The starting design is a helical minibinder of 68 residues: QETFIDDYLEQNPNLSLESLFAISDFKHMYMSKIKELAKKGKAFSEYYEKEFKRKFAKLLKELEKKEQ

It sits against a type II toxin-antitoxin system RelE/ParE family toxin from the Terrabacteria group: MTYTITILRRAQKELSDLPQDYYTRVRDEIRKLAEEPRPNGSKKLAGRSGWRIRVGSYRVVYEIDDASCLIIIMHIGHRRDVYR

Folding the sequences together gives this model.
């Protein structure tokens, strides 16, 4: 089952501003979430809602709605900054 | 603002995933050209910006066709 991916406005800007080599990797990992929303290495966040995957020093923070088959990309950023 | 591409993304928050990726790919190509010229000691002139704006308009037209 393929999930629909929506990228929130904040995350759209963060995606387009990524360093070039990270941009390609993050874009490809986000696309993969449509086929597998909980890939190996994903984690449910503690103390807040959402999930994250790691791409090098960057993190993609997202929500999963299985009932609607929807993924919402909320934040993309360096591991130091992304959870704020 | 940083780029005309950023202005477009800000004004169009409900793009399809594929359109967003295509525009983001284009932004990285644009920024790569600026970096390339800077390494050669050359300025990113208004001529290059106008050329990329024309290319961007063409891209948007193609994306509009695909989404119909």
């Amino acid at each position: 089952m393929t999930y629909t991916i929506t990228i929130l406005r904040r995350a759209q800007k963060e995606l387009s501003d990524l360093p070039q080599d990270y941009y390609t990797r993050v874009r490809d990992e986000i696309r993969k979430l449509a086929e597998e929303p909980r890939p190996n290495g994903s984690k449910k966040l503690a103390g807040r809602s959402g999930w994250r995957i790691r791409v090098g020093s960057y993190r993609v923070v997202y929500e999963i709605d299985d009932a609607s088959c929807l993924i919402i990309i909320m934040h993309i950023g360096h591991r130091r900054d992304v959870y704020r | 603002q940083e780029t005309f591409i950023d202005d477009y993304l800000e004004q169009n928050p409900n793009l399809s995933l594929e359109s967003l990726f295509a525009i983001s790919d284009f932004k990285h190509m644009y920024m790569s050209k600026i970096k390339e010229l800077a390494k050669k000691g050359k300025a990113f002139s208004e001529y290059y910006e106008k050329e990329f704006k024309r290319k961007f308009a063409k891209l948007l037209k193609e994306l509009e066709k695909k989404e119909q």

All structures and binding effects described here are computed, and none is measured.

The binder's second helix supplies most of the interface. Its L17, L20 and F21 cover a hydrophobic patch formed by target I5, I7, L15 and I30, while its S24 and H28 lie against target S16 and Y23. Binder E18, D25 and K27 form salt bridges with target R31, R27 and D17, respectively. Each mutant is compared with the template, the best design so far, beginning with this one.

H28M gives a large predicted gain. The histidine contacts target S16, Q20 and Y23 and hydrogen-bonds to the backbone of target L18. Methionine gives up that bond but keeps the other contacts, so a flexible, nonpolar side chain may suit the surface beside the tyrosine ring better than a polar one. H28M becomes the template.

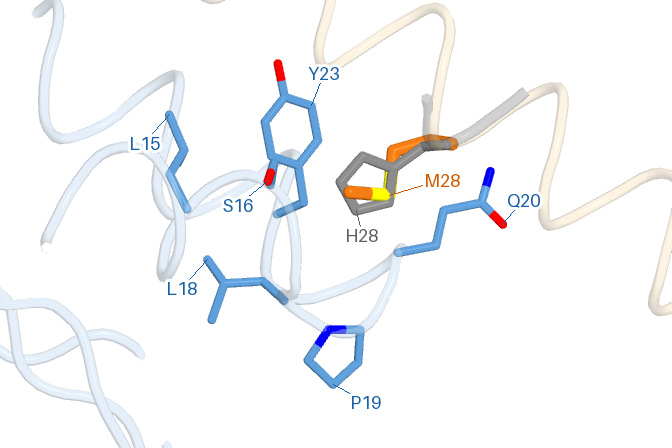
H28M near target S16, L18, Q20 and Y23, with the old side chain gray, the new one orange and target residues blue. Throughout, dashed lines are the polar contacts of just the one model drawn; only those that persist from model to model count as bonds in the text.

M28E brings a large predicted loss. The binder can no longer be placed reliably, so there are no new contacts to inspect. A likely cause is the cost of stripping water from a carboxylate where methionine lies against target Y23.

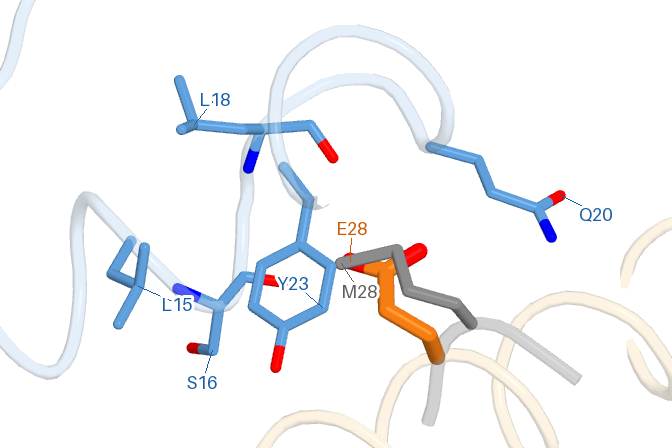
M28E with target S16, Q20 and Y23.

L20V/S24W is predicted to impair binding severely. In the template, L20 meets target I7, Q12 and L15, and S24 meets target Y23; the mutant has no dependable docked arrangement. Valine may be too short or tryptophan too bulky, but their effects cannot be separated.

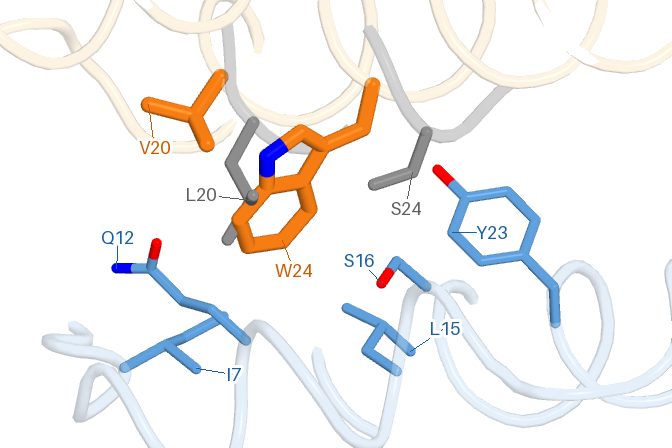
L20V/S24W with target I7, Q12, L15 and Y23.

S45T produces a predicted loss. Neither side chain at this loop position keeps in contact with the target. Binder P13 loses its contact with target R9, but the contacts do not explain how a remote mutation would cause this.

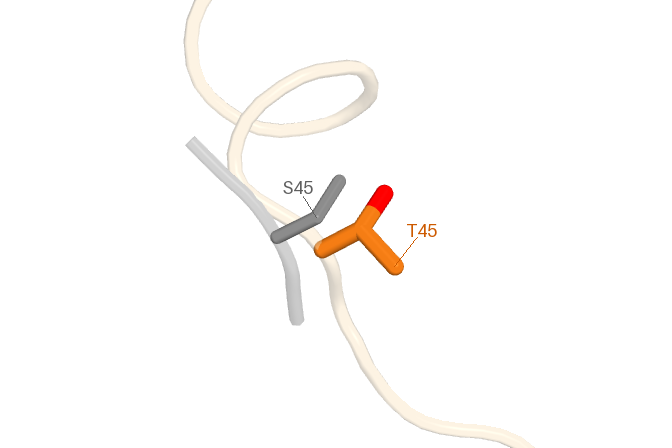
S45T, with no target residue close enough to draw.

K27H leaves predicted binding about the same. Lysine forms a salt bridge with target D17 and a hydrogen bond to the backbone of target S16, whereas histidine only grazes that serine. Elsewhere, binder D6 trades its proximity to the like-charged target D17 for a salt bridge with target R9. This may offset the losses, although binder E10 and P13 also lose interactions with that arginine. The template keeps K27.

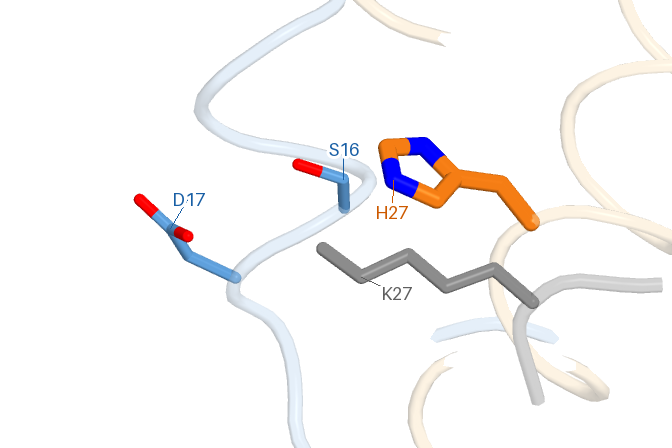
K27H beside target S16 and D17.

For F21E/S24V, the result is a large predicted loss. Phenylalanine reaches target I7, L15, I30, R27 and R31. Glutamate leaves the hydrophobic residues and pairs with target R31, while binder E18 loses its own bridge to that arginine. Valine, like the serine, meets target Y23, and it adds target S16. Charge beside the hydrophobic patch is a plausible cause, though neither mutation is tested alone.

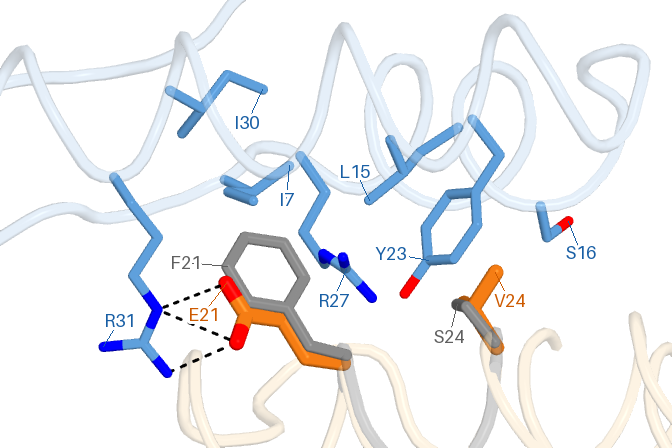
F21E/S24V with target I7, L15, Y23, I30 and R31.

S32Q is predicted to impair binding. Serine, further along the second helix, only brushes target Q20, and the longer glutamine hydrogen-bonds to it. Meanwhile, binder E10 loses a backbone hydrogen bond with target R9. A new bond at the rim may be worth little, since water can already satisfy both partners.

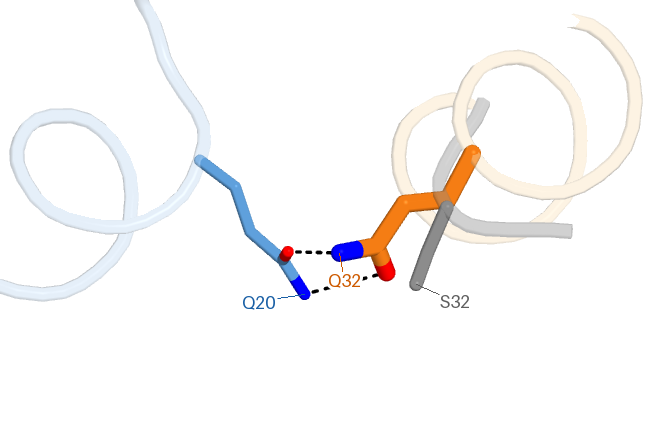
S32Q beside target Q20.

S24I/K42L yields a predicted gain. Where serine contacts only target Y23, isoleucine also reaches target L15 and S16, although binder M28 loses that serine and binder D25 loses a backbone hydrogen bond with target Y23. Position 42 is in a loop and makes no lasting contact in either form. Fuller nonpolar packing at position 24 is the likelier explanation, but the gain belongs to the pair. The template is now S24I/H28M/K42L.

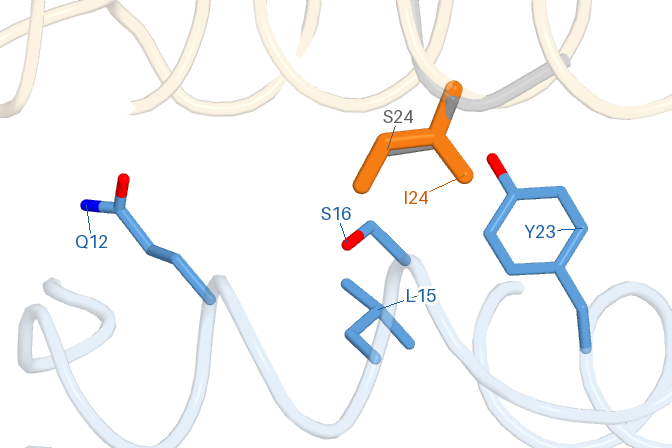
S24I with target L15, S16 and Y23.

L17F/I24V leads to a predicted loss. Phenylalanine meets the same strand residues as leucine, target I5 and I7. Valine keeps target S16 and Y23 but falls short of target L15, which binder L20 now contacts. Either the smaller side chain at 24 or the bulkier one at 17 could be responsible.

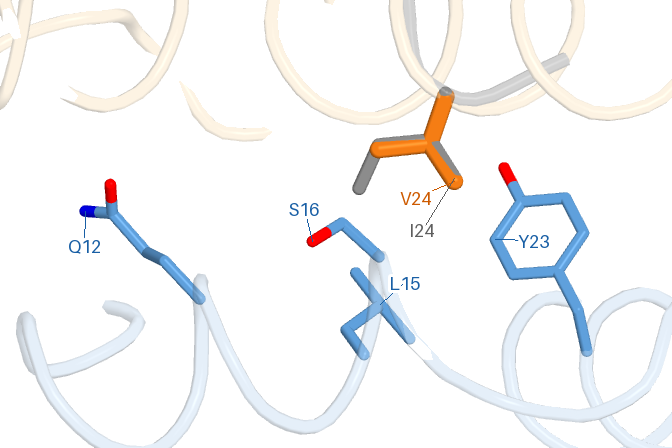
I24V with target L15, S16 and Y23.

Y47E is essentially neutral for predicted binding. This position in the third helix does not engage the target as tyrosine or glutamate, and the template stays as it is.

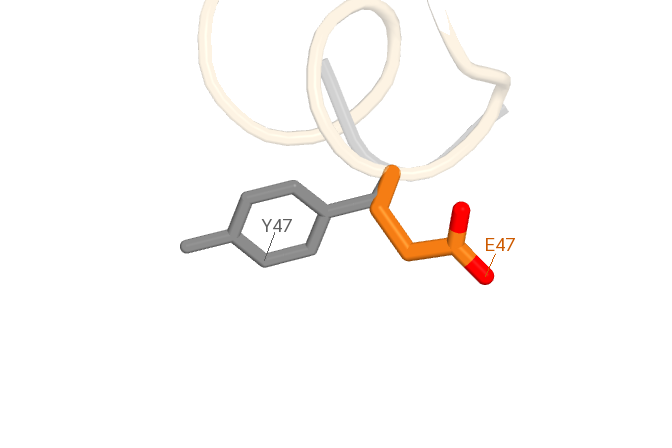
Y47E, with no target residue within drawing range.

With K55M, predicted binding hardly moves. Both lysine and methionine lie outside the interface, on the third helix, and the mutation is not kept.

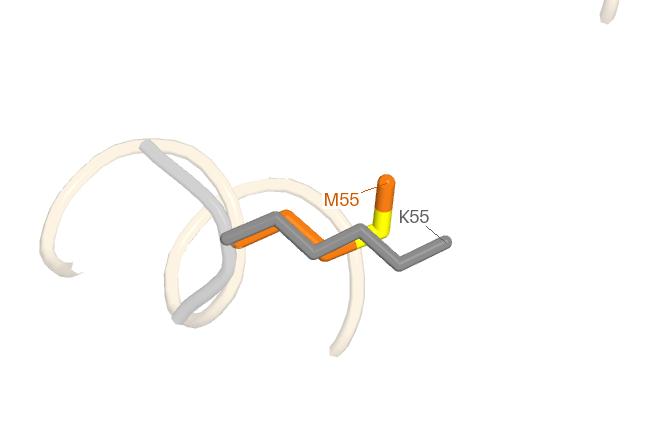
K55M, with no target residue near enough to show.

S45T/K65A makes no appreciable difference to predicted binding and is set aside. Neither position holds a contact with the target before or after. The earlier loss with S45T therefore does not recur with this template and partner mutation.

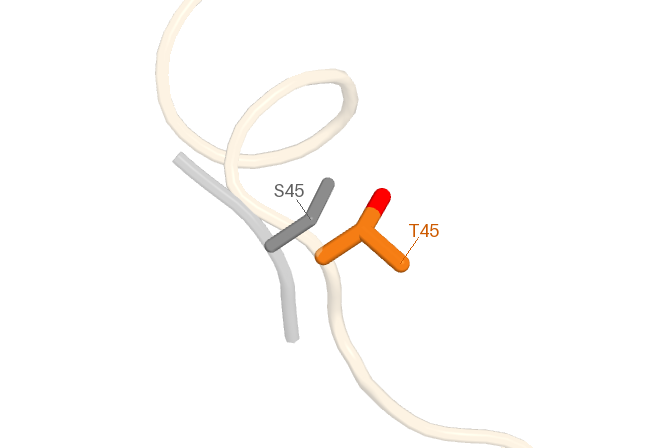
S45T, with the target too distant to draw.

E2P/S32G leaves predicted binding level with the template, which is retained. Position 2 stays clear of the target, glycine removes the glancing contact with target Q20, and binder K27 no longer rests against target S16. These contacts appear to contribute little.

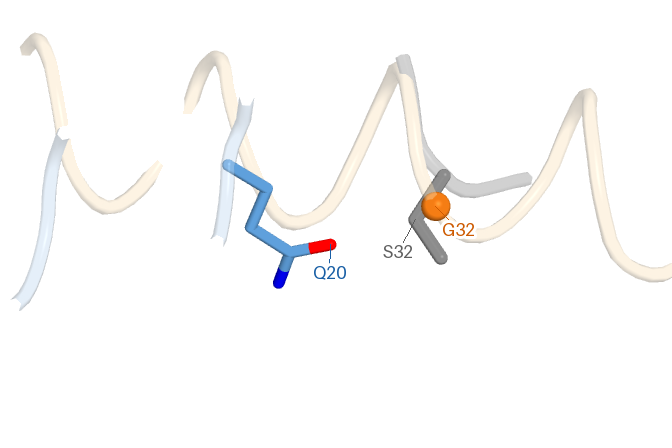
S32G near target Q20.

K61A/E64K is predicted to have little effect on binding. The mutations alter charges on the third helix, where neither old nor new side chains engage the target. Neither is carried forward.

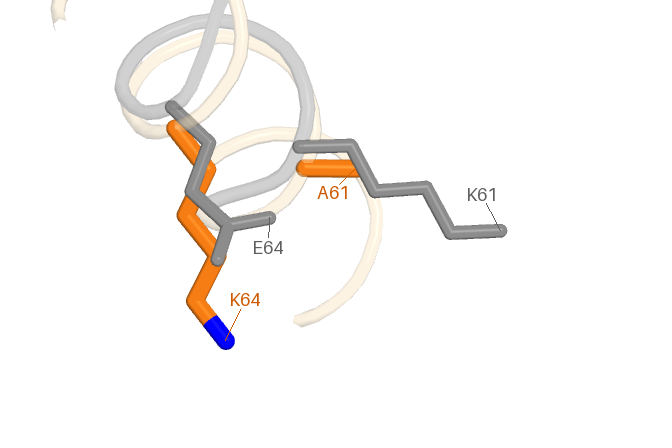
K61A/E64K, with no target residue close enough to appear.

L20K/K55M causes a large predicted loss. Leucine sits against target I7 and Q12, which lysine only skims, and binder P13 loses its interactions with target R9 and Q12. New polar contacts, including a salt bridge from binder E2 to target K13, do not make up the difference. Because K55M alone is neutral on this template, the evidence points to L20K, probably because a charged side chain replaces hydrophobic packing.

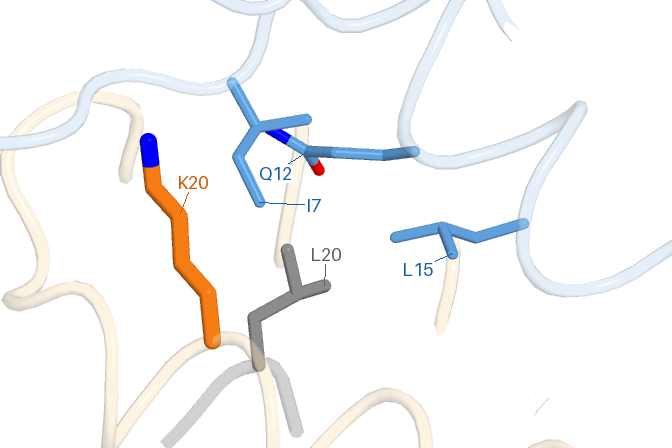
L20K with target I7, Q12 and L15.

F21Y/K27M is predicted to impair binding greatly. Tyrosine keeps most of the phenylalanine's contacts but loses target I30, and binder L20 loses target I7. Methionine stays against target S16 but lacks lysine's hydrogen bond there and its salt bridge with target D17. Since K27H gives up those bonds at little cost, a hydroxyl in the hydrophobic patch is the stronger suspect, though it is not isolated.

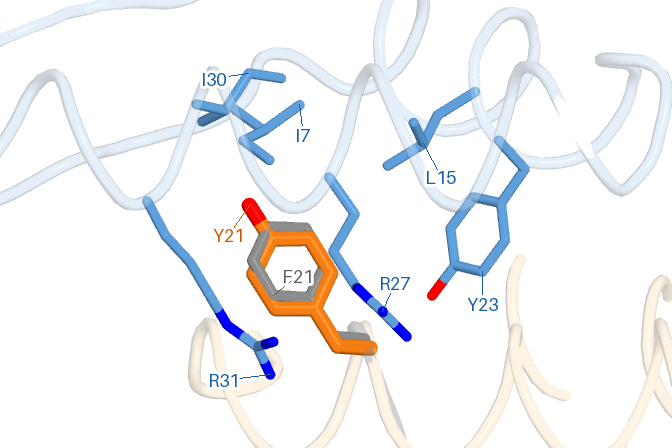
F21Y with target I7, L15, R27, I30 and R31.

F21I leaves predicted binding about unchanged. Isoleucine stays against target R27 and R31 and keeps the backbone hydrogen bond with target Y23, but loses target I7, L15 and I30. Binder E2 gains a salt bridge with target K13, which may compensate. Nonpolar character seems to matter more here than the ring or its full reach. The template keeps F21.

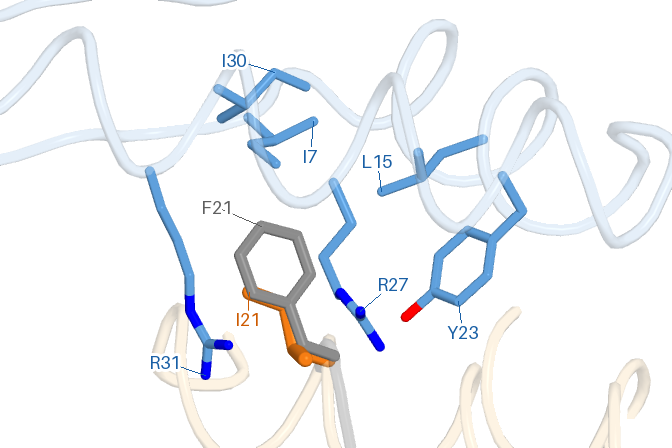
F21I with target I7, L15, Y23, R27, I30 and R31.

E10Q/F21K results in a large predicted loss. In the template, E10 on the first helix has only a faint contact with target R9, while F21 is central to the interface. The mutant cannot be positioned with confidence. Lysine would bring positive charge into the hydrophobic patch and close to target R27 and R31, a plausible cause, although E10Q may contribute.

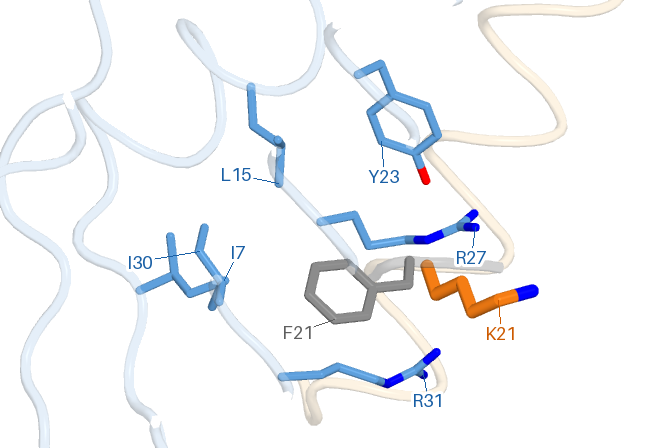
F21K with target I7, L15, R27, I30 and R31.

E2P alone has a negligible effect on predicted binding. Neither glutamate nor proline at this end of the chain maintains contact with the target, and the template is unchanged.

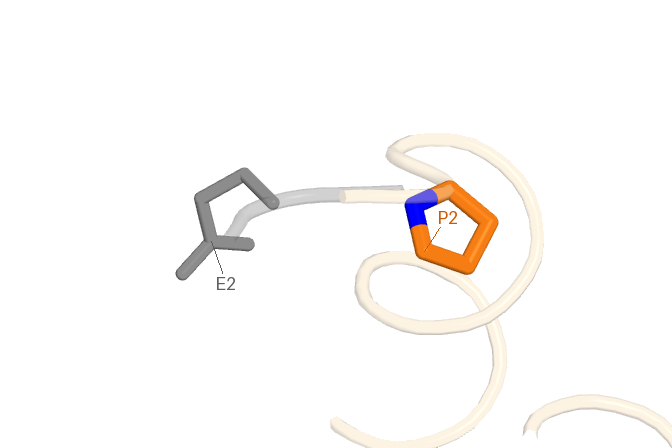
E2P, with the old binder laid onto the new pose and no target residue close enough to draw.

The best design overall is S24I/H28M/K42L, with a confidently modelled interface and a large predicted gain over the start: QETFIDDYLEQNPNLSLESLFAIIDFKMMYMSKIKELAKKGLAFSEYYEKEFKRKFAKLLKELEKKEQ

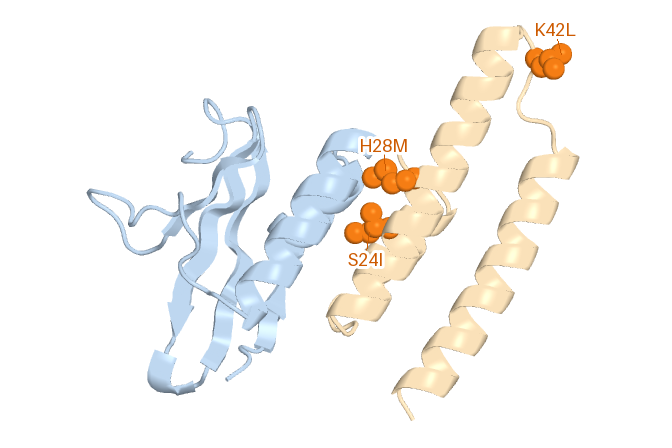
The final complex, with the target pale blue, the binder pale orange and the side chains of S24I/H28M/K42L as orange spheres.

Against this target, the predictions favor a helix with a nonpolar face at binder positions 17, 20, 21, 24 and 28. Leucines at 17 and 20 cover the target strand around I5 and I7. Position 21 takes phenylalanine, or isoleucine about equally well. Isoleucine at 24, introduced together with K42L, spans target L15, S16 and Y23, and methionine at 28, beside target Q20 and Y23, gives the clearest predicted gain from a single mutation. Around this face, the best design keeps salt bridges from binder E18, D25 and K27 to target R31, R27 and D17, though the last appears dispensable.

The predictions disfavor charge at binder positions 20, 21 and 28. Tyrosine at 21, tryptophan at 24, valine at 20 or 24 and phenylalanine at 17 also deserve caution, although each appears only in double mutants. Glutamine at 32 brings a predicted loss despite its added hydrogen bond, and mutations away from the interface mostly leave predicted binding where it is.